Biochemist: The target is a bacterial four-helix bundle protein: MFVFEKFPVYQLAEKLSRQIEDCVFNNPDIDFNIKNQLSRALTSITSNIAEGSGKFTGKDKKNFYIIARGSTHECVSLVKTLYNQKFINKEIYTSIYIDFETISKMLTGLIGAMMSR

The starting binder is a nanobody, numbered sequentially along its chain: QVQLVESGGGVVQAGGSLRLSCAASGSVSNIVMMAWYRQAPGNVRRLVAAIMSENGATNYEDSVRGRFTISRDNAENTVSLQMNSLKPEDTAIYYCNVLIYNRGTDEFEDSWGQGTQVTVSS

Predicted structure:
């Protein structure tokens, strides 16, 4: 098992990807362009955590974690759009929002620890 | 290089509470995250709760959310898990884990404690 697979933030991102598949990607009424953008942003979170963990320098690792955090924010924006368009209910939206907020905070903590001294 | 010592395990009735503690010693600079895992008989070790060192951000397994609270004492490099409303399903060996960023190698490393048994009787 790679060390990045043990990161709670990586595991949470994988859980959210499965949840969003169930409530968004499997809904045929949702616009293809939004689905496509959300799919790429979700994949970007886990892919950048994994790729960053493989870099040799802390600076390079950090840059990839910063990208993952940006992709997390993009996911929030897209999910909020779907909520405002009534494609997901408030309970599901709130759960997803809280989990993305947790991902963002954990990535911030990871980045900050690498910048400390 | 990091040594972890867990304490606070034991036997408790369903609905009761326990507080686990884990003290980190040795090369404790650059601890990035402290966490609790658990392993029930016949199962794999799974994350229970984690807390980030830099900003205190926490994450919990869904089944313990609202019942368990992870906290950290920065002065003593100690992480605690307050476990309330315990259920028989919480019976497991609980392991302390720390994630360290090694600035000499630019790699993440983890260390594990020996484990402490928690048994919740019905």
């Amino acid at each position: 098992m790679f060390v990045f697979e043990k990161f709670p933030v990586y595991q949470l991102a994988e859980k959210l990807s499965r949840q969003i598949e169930d409530c968004v990607f499997n809904n045929p009424d949702i616009d293809f362009n939004i689905k496509n953008q959300l799919s790429r942003a979700l994949t970007s979170i886990t892919s950048n955590i994994a790729e960053g963990s493989g870099k040799f320098t802390g600076k390079d690792k950090k840059n990839f974690y910063i990208i993952a955090r940006g992709s997390t924010h993009e996911c929030v924006s897209l999910v909020k759009t779907l909520y405002n368009q009534k494609f997901i209910n408030k309970e599901i939206y709130t759960s997803i929002y809280i989990d993305f907020e947790t991902i963002s905070k954990m990535l911030t903590g990871l980045i900050g620890a690498m910048m400390s001294r | 290089q990091v040594q972890l010592v867990e304490s606070g395990g034991g036997v408790v009735q369903a609905g009761g509470s326990l507080r686990l503690s884990c003290a980190a010693s040795g090369s404790v600079s650059n601890i990035v995250m402290m966490a609790w895992y658990r392993q029930a008989p016949g199962n794999v070790r799974r994350l229970v709760a984690a807390i980030m060192s830099e900003n205190g951000a926490t994450n919990y397994e869904d089944s313990v959310r609202g019942r368990f609270t992870i906290s950290r004492d920065n002065a003593e490099n100690t992480v605690s898990l307050q476990m309330n409303s315990l259920k028989p399903e919480d019976t497991a060996i609980y392991y302390c884990n720390v994630l360290i960023y090694n600035r000499g190698t630019d790699e993440f490393e983890d260390s594990w404690g020996q484990g402490t048994q928690v048994t919740v009787s019905s």

Where do they meet?

Structural biologist: The binder's CDR2 lies against the target helix bearing Met106, Gly109 and Leu110. CDR3 reaches target Phe7, Lys61 and Met114, while framework residues meet target Lys6, Pro8 and Lys15. All structures and binding changes here are computed, not measured.

Biochemist: Would V32W, in CDR1, compromise the binder's hold?

Structural biologist: Unlikely; the predicted hold stays about the same. Valine touches target Ala113, and tryptophan also reaches Phe7 and Leu110. There is apparently room for the ring but little reward, so the starting design remains the parent sequence.

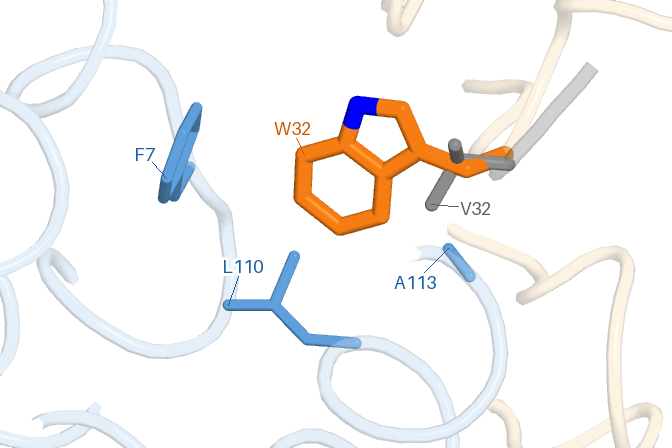
V32W beside target Phe7, Leu110 and Ala113, with the old side chain gray, the new one orange and target residues blue. The close-ups each come from a single predicted structure, whose polar contacts are dashed; the text counts only contacts that most of the models share.

Biochemist: Does F108Y, in CDR3, damage binding?

Structural biologist: It does; predicted binding suffers. Phenylalanine nestles against target Phe7, Tyr65, Leu110 and Met114. Tyrosine gains a hydrogen bond to the Leu110 backbone but loses Met114, and binder Glu54 leaves the target. A hydroxyl may suit this greasy patch poorly. Phe108 stays.

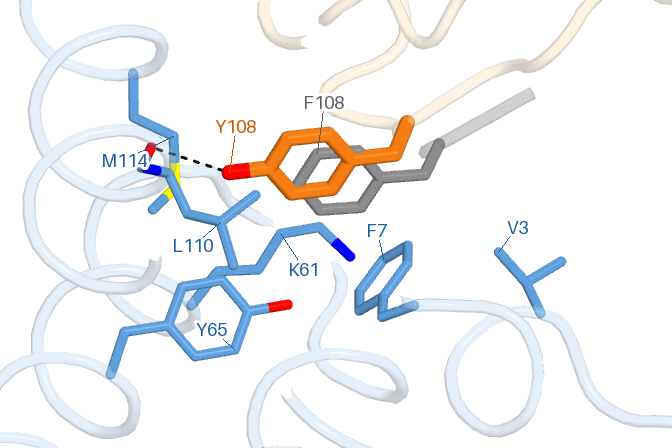
F108Y with target Phe7, Tyr65, Leu110 and Met114.

Biochemist: Does A57I with L99P enhance binding?

Structural biologist: No, predicted binding drops sharply, and both are discarded. Binder Ala57 in CDR2 rests against target Lys105, and Leu99 in CDR3 against Phe7, but the variant cannot be placed reliably. Proline might distort CDR3, or isoleucine might crowd the helix; the pair leaves that unresolved.

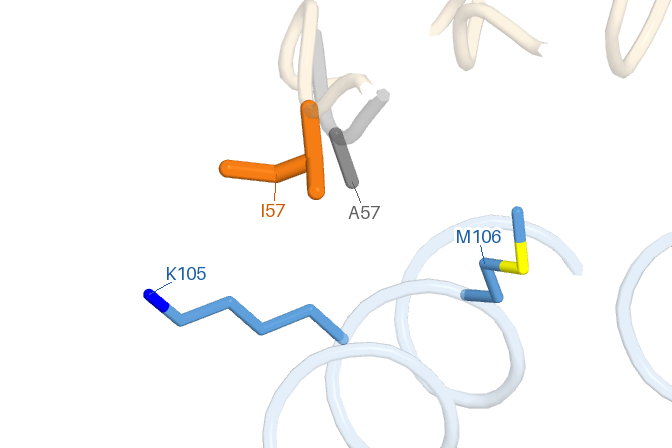
A57I with target Lys105 and Met106.

Biochemist: Is D106A with F108V an upgrade?

Structural biologist: No, the model makes it a sideways move, so the parent sequence stands. In CDR3, alanine keeps aspartate's contact with target Thr57 and its backbone hydrogen bond to Lys61, adding Phe56. Valine keeps target Phe7 and gains Val3, but gives up Tyr65, Leu110 and Met114. The ring seems dispensable here, though one mutation could offset the other.

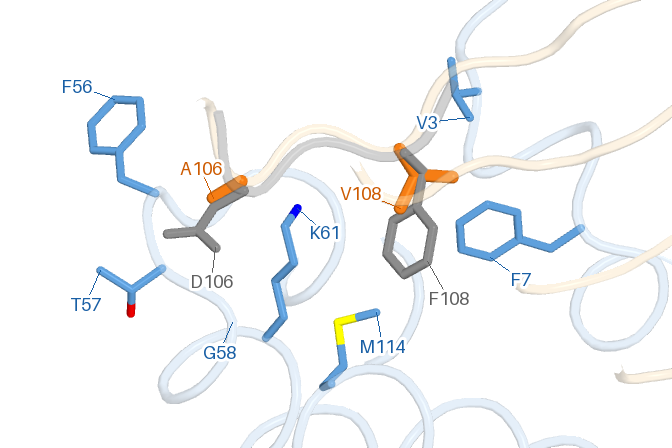
D106A and F108V with target Val3, Phe7, Phe56, Thr57 and Lys61.

Biochemist: Does M33L with N55D sacrifice binding strength?

Structural biologist: Yes, a great deal of predicted strength, so neither is kept. In CDR1, leucine touches target Pro8 as methionine does. In CDR2, asparagine hydrogen-bonds to the target's Lys105 backbone, whereas aspartate only grazes that residue, and binder Glu54 loses its contacts. Aspartate cannot donate that bond and adds charge beside Glu54, a plausible cause, though leucine may contribute.

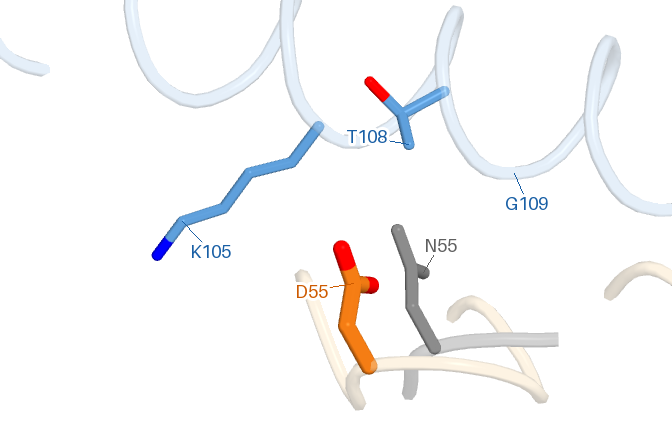
N55D with target Lys105, Thr108 and Gly109.

Biochemist: Would N55Y with E107Q loosen the hold?

Structural biologist: Yes, probably, and the pair is dropped. Tyrosine trades the bond to target Lys105 for packing against Thr108 and Gly109, and binder Glu54 again disengages. In CDR3, glutamine replaces a salt bridge to target Lys61 with hydrogen bonds to Lys61 and the Phe56 backbone. Both Asn55 replacements lose the same bond, which suggests it matters, but neither comes alone.

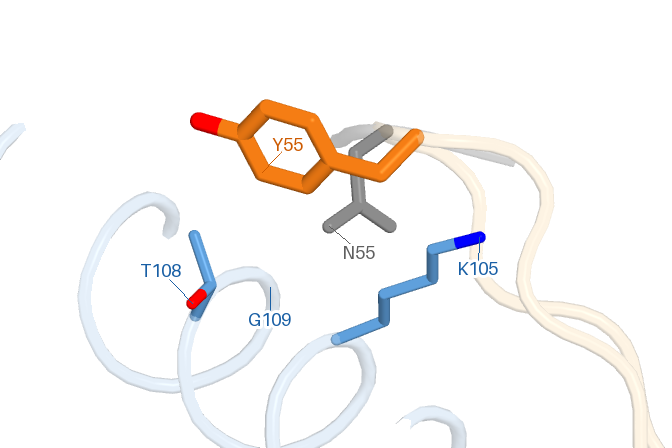
N55Y with target Lys105, Thr108 and Gly109.

Biochemist: Is Y101L, in CDR3, damaging?

Structural biologist: No, computed binding is stable, and the parent sequence is unchanged. Leucine keeps target Met114 but loses tyrosine's packing on Lys61 and its hydrogen bond to the Gly58 backbone. Binder Asp106 picks up a bond to Gly58, and binder Arg65 pairs with target Asp99, perhaps compensating.

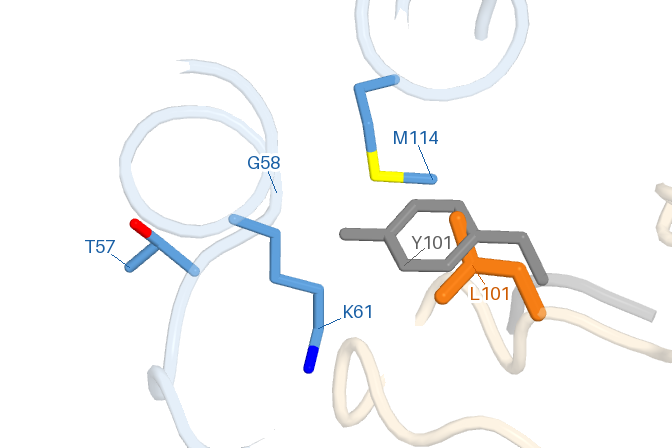
Y101L with target Gly58, Lys61 and Met114.

Biochemist: Does the F108A and D110Y variant bind better?

Structural biologist: No, it is predicted to bind far worse and is set aside. Alanine makes no lasting contact where phenylalanine covers the hydrophobic patch. Further along CDR3, tyrosine packs against target Val3, Lys6 and Phe7 and bonds to their stretch of backbone, but aspartate's salt bridge to Lys6 is gone. The new contacts apparently cannot repay those losses.

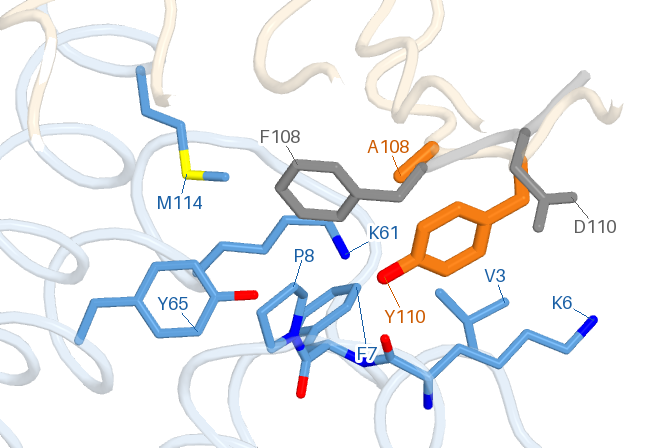
F108A and D110Y with target Val3, Lys6, Phe7, Tyr65 and Met114.

Biochemist: Is F108V with D110T an upgrade?

Structural biologist: No, it is a predicted downgrade, and neither carries forward. Valine again touches target Val3 and Phe7, while threonine merely brushes Val3 and Lys6. Since F108V is tolerated alongside D106A, suspicion falls on the lost Lys6 salt bridge, although that comparison is imperfect.

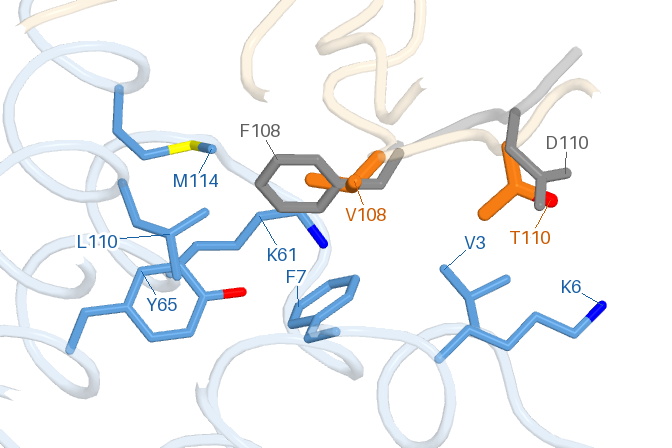
F108V and D110T with target Val3, Lys6 and Phe7.

Biochemist: Does A50G, in CDR2, cost binding strength?

Structural biologist: Yes, modelled strength falls, so Ala50 stays. Its methyl group sits against target Pro8, which glycine hardly reaches. Losing that small, snug contact probably matters, and glycine may also loosen the binder's strand.

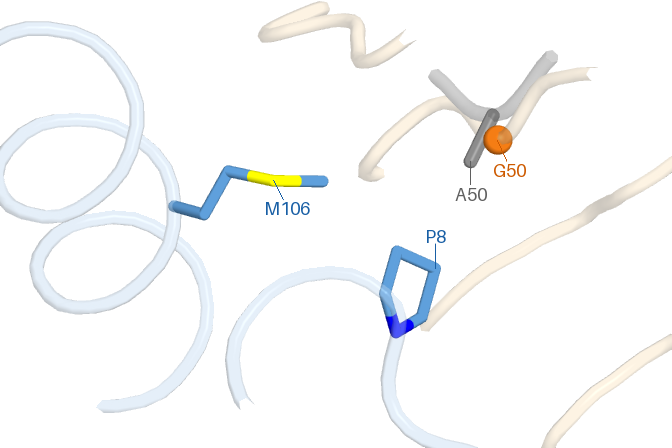
A50G with target Pro8 and Met106.

Biochemist: Would D106E compromise the hold?

Structural biologist: Unlikely; the hold probably stays the same, and the parent sequence stands. Glutamate keeps target Thr57 and adds Gly58, but the backbone bond to Lys61 disappears. A longer acid seems to offer nothing overall beside this target loop.

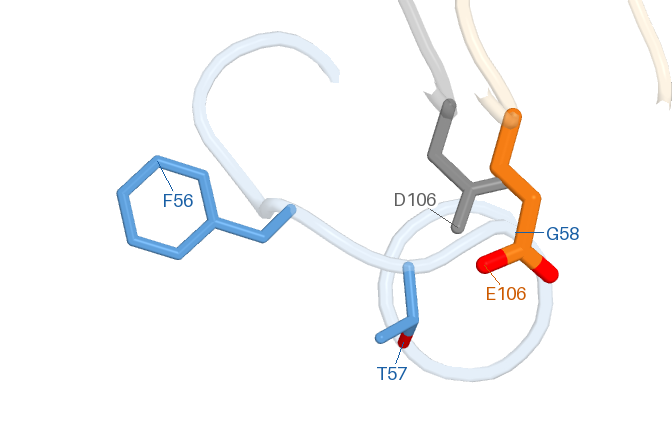
D106E with target Phe56, Thr57 and Gly58.

Biochemist: Does N30D with T58E damage binding?

Structural biologist: It doesn't; predicted binding improves, and this becomes the parent sequence. Binder position 30, in CDR1, has no steady contact before or after, and position 58, in CDR2, only skims target Thr102 either way. Binder Arg65 gains a salt bridge to target Asp99, but that also appears with Y101L without a net benefit. The contacts do not explain this gain.

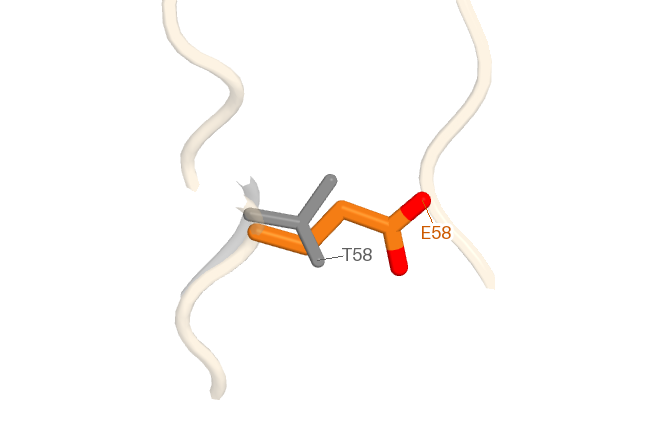
T58E, with no target residue close enough to be drawn.

Biochemist: Does D106G enhance binding over that new parent sequence?

Structural biologist: Yes, it enhances predicted binding and is carried forward. Glycine gives up target Thr57 but keeps the backbone bond to Lys61. Binder Asn55 gains contact with target Gly109, while binder Glu107 loses its Lys61 salt bridge and Arg103 a bond to the Met114 backbone. With alanine and glutamate bringing no evident gain, glycine's flexibility may let CDR3 settle more comfortably.

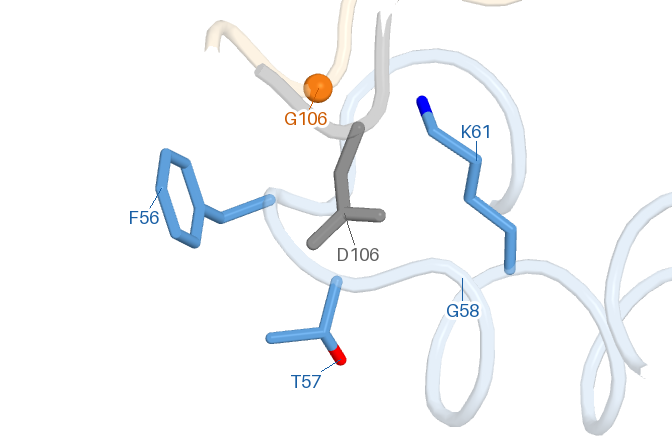
D106G with target Thr57, Gly58 and Lys61.

Biochemist: Is M52N with E54D, both in CDR2, an upgrade?

Structural biologist: No, it is a steep predicted downgrade, and both are rejected. Methionine spans target Met106, Gly109 and Leu110; asparagine keeps only Met106, adding a bond to its backbone. Aspartate still touches target Gly109 and Gly112 but lacks the hydrogen bond glutamate now makes to Ser116. Shorter side chains probably cover this helix poorly, with the blame undivided.

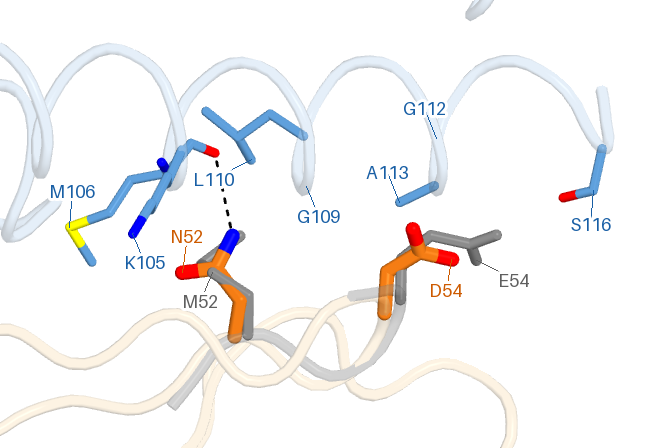
M52N and E54D with target Met106, Gly109, Leu110, Gly112 and Ser116.

Biochemist: Does M52F with Y101N sacrifice strength?

Structural biologist: Yes, computed strength is lost, so the parent sequence stays. Phenylalanine touches the same target residues as methionine. Asparagine keeps target Met114 but loses Gly58 and Lys61, and binder Phe108 slips off target Leu110. Leucine at 101 sheds those same tyrosine contacts harmlessly, so asparagine's polarity or the rigid ring at 52 may be responsible.

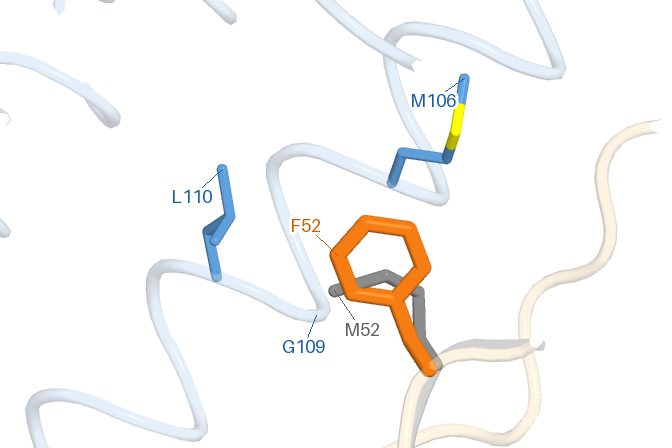
M52F with target Met106, Gly109 and Leu110.

Biochemist: Would L99M with F108I compromise the hold?

Structural biologist: Unlikely; the hold is predicted to tighten, and both are kept. Leucine touches only target Phe7, whereas methionine also reaches Val3 and Lys6. Isoleucine retains target Phe7 and Met114 but gives up the ring's Val3, Lys61, Tyr65 and Leu110 contacts. Binder Met33 gains target Phe7, and binder Tyr37 bonds to target Gln11. The pair may fit better around Phe7, though neither earns the credit alone.

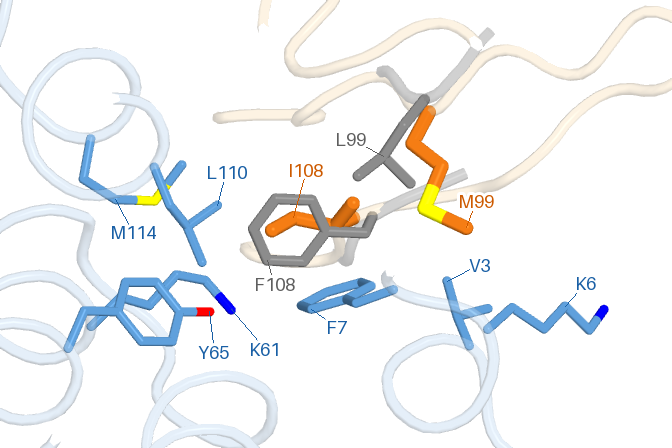
L99M and F108I with target Val3, Lys6, Phe7 and Met114.

Biochemist: Which design comes out best?

Structural biologist: The one from that round, carrying N30D, T58E, L99M, D106G and F108I. It is predicted to bind far better than the start, with a confidently modelled interface: QVQLVESGGGVVQAGGSLRLSCAASGSVSDIVMMAWYRQAPGNVRRLVAAIMSENGAENYEDSVRGRFTISRDNAENTVSLQMNSLKPEDTAIYYCNVMIYNRGTGEIEDSWGQGTQVTVSS

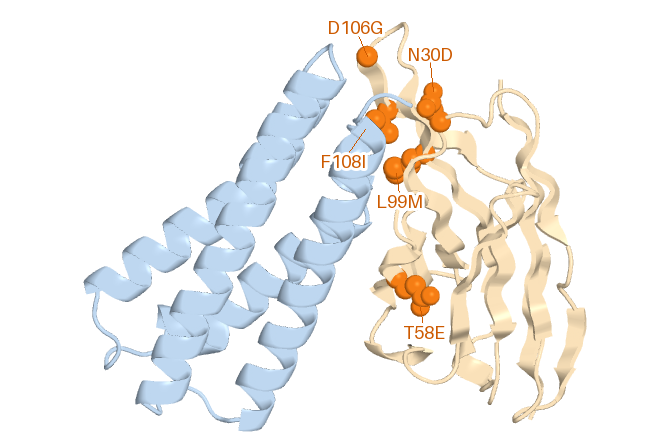
The final complex, with the target pale blue, the binder pale orange and side chains that differ from the start as orange spheres.

Biochemist: What does this target want from a binder?

Structural biologist: The predictions favor nonpolar cover for target Phe7, Pro8 and Met114: binder Met99 and Ile108 together, Ala50 against Pro8, and tyrosine or leucine at 101. Along the target helix around Gly109, they favor binder Met52 and Glu54, with Asn55 bonding to the target's Lys105 backbone. They also favor binder Asp110 opposite target Lys6, glycine at 106, and, for unclear reasons, the Asp30 and Glu58 pair.

They disfavor glycine at binder position 50 and tyrosine at 108. On weaker evidence from paired mutations, avoid alanine at 108, proline at 99 with isoleucine at 57, shortening 52 and 54, and replacing Asn55 or Asp110. Extra contacts alone, as with Trp32, need not improve predicted binding.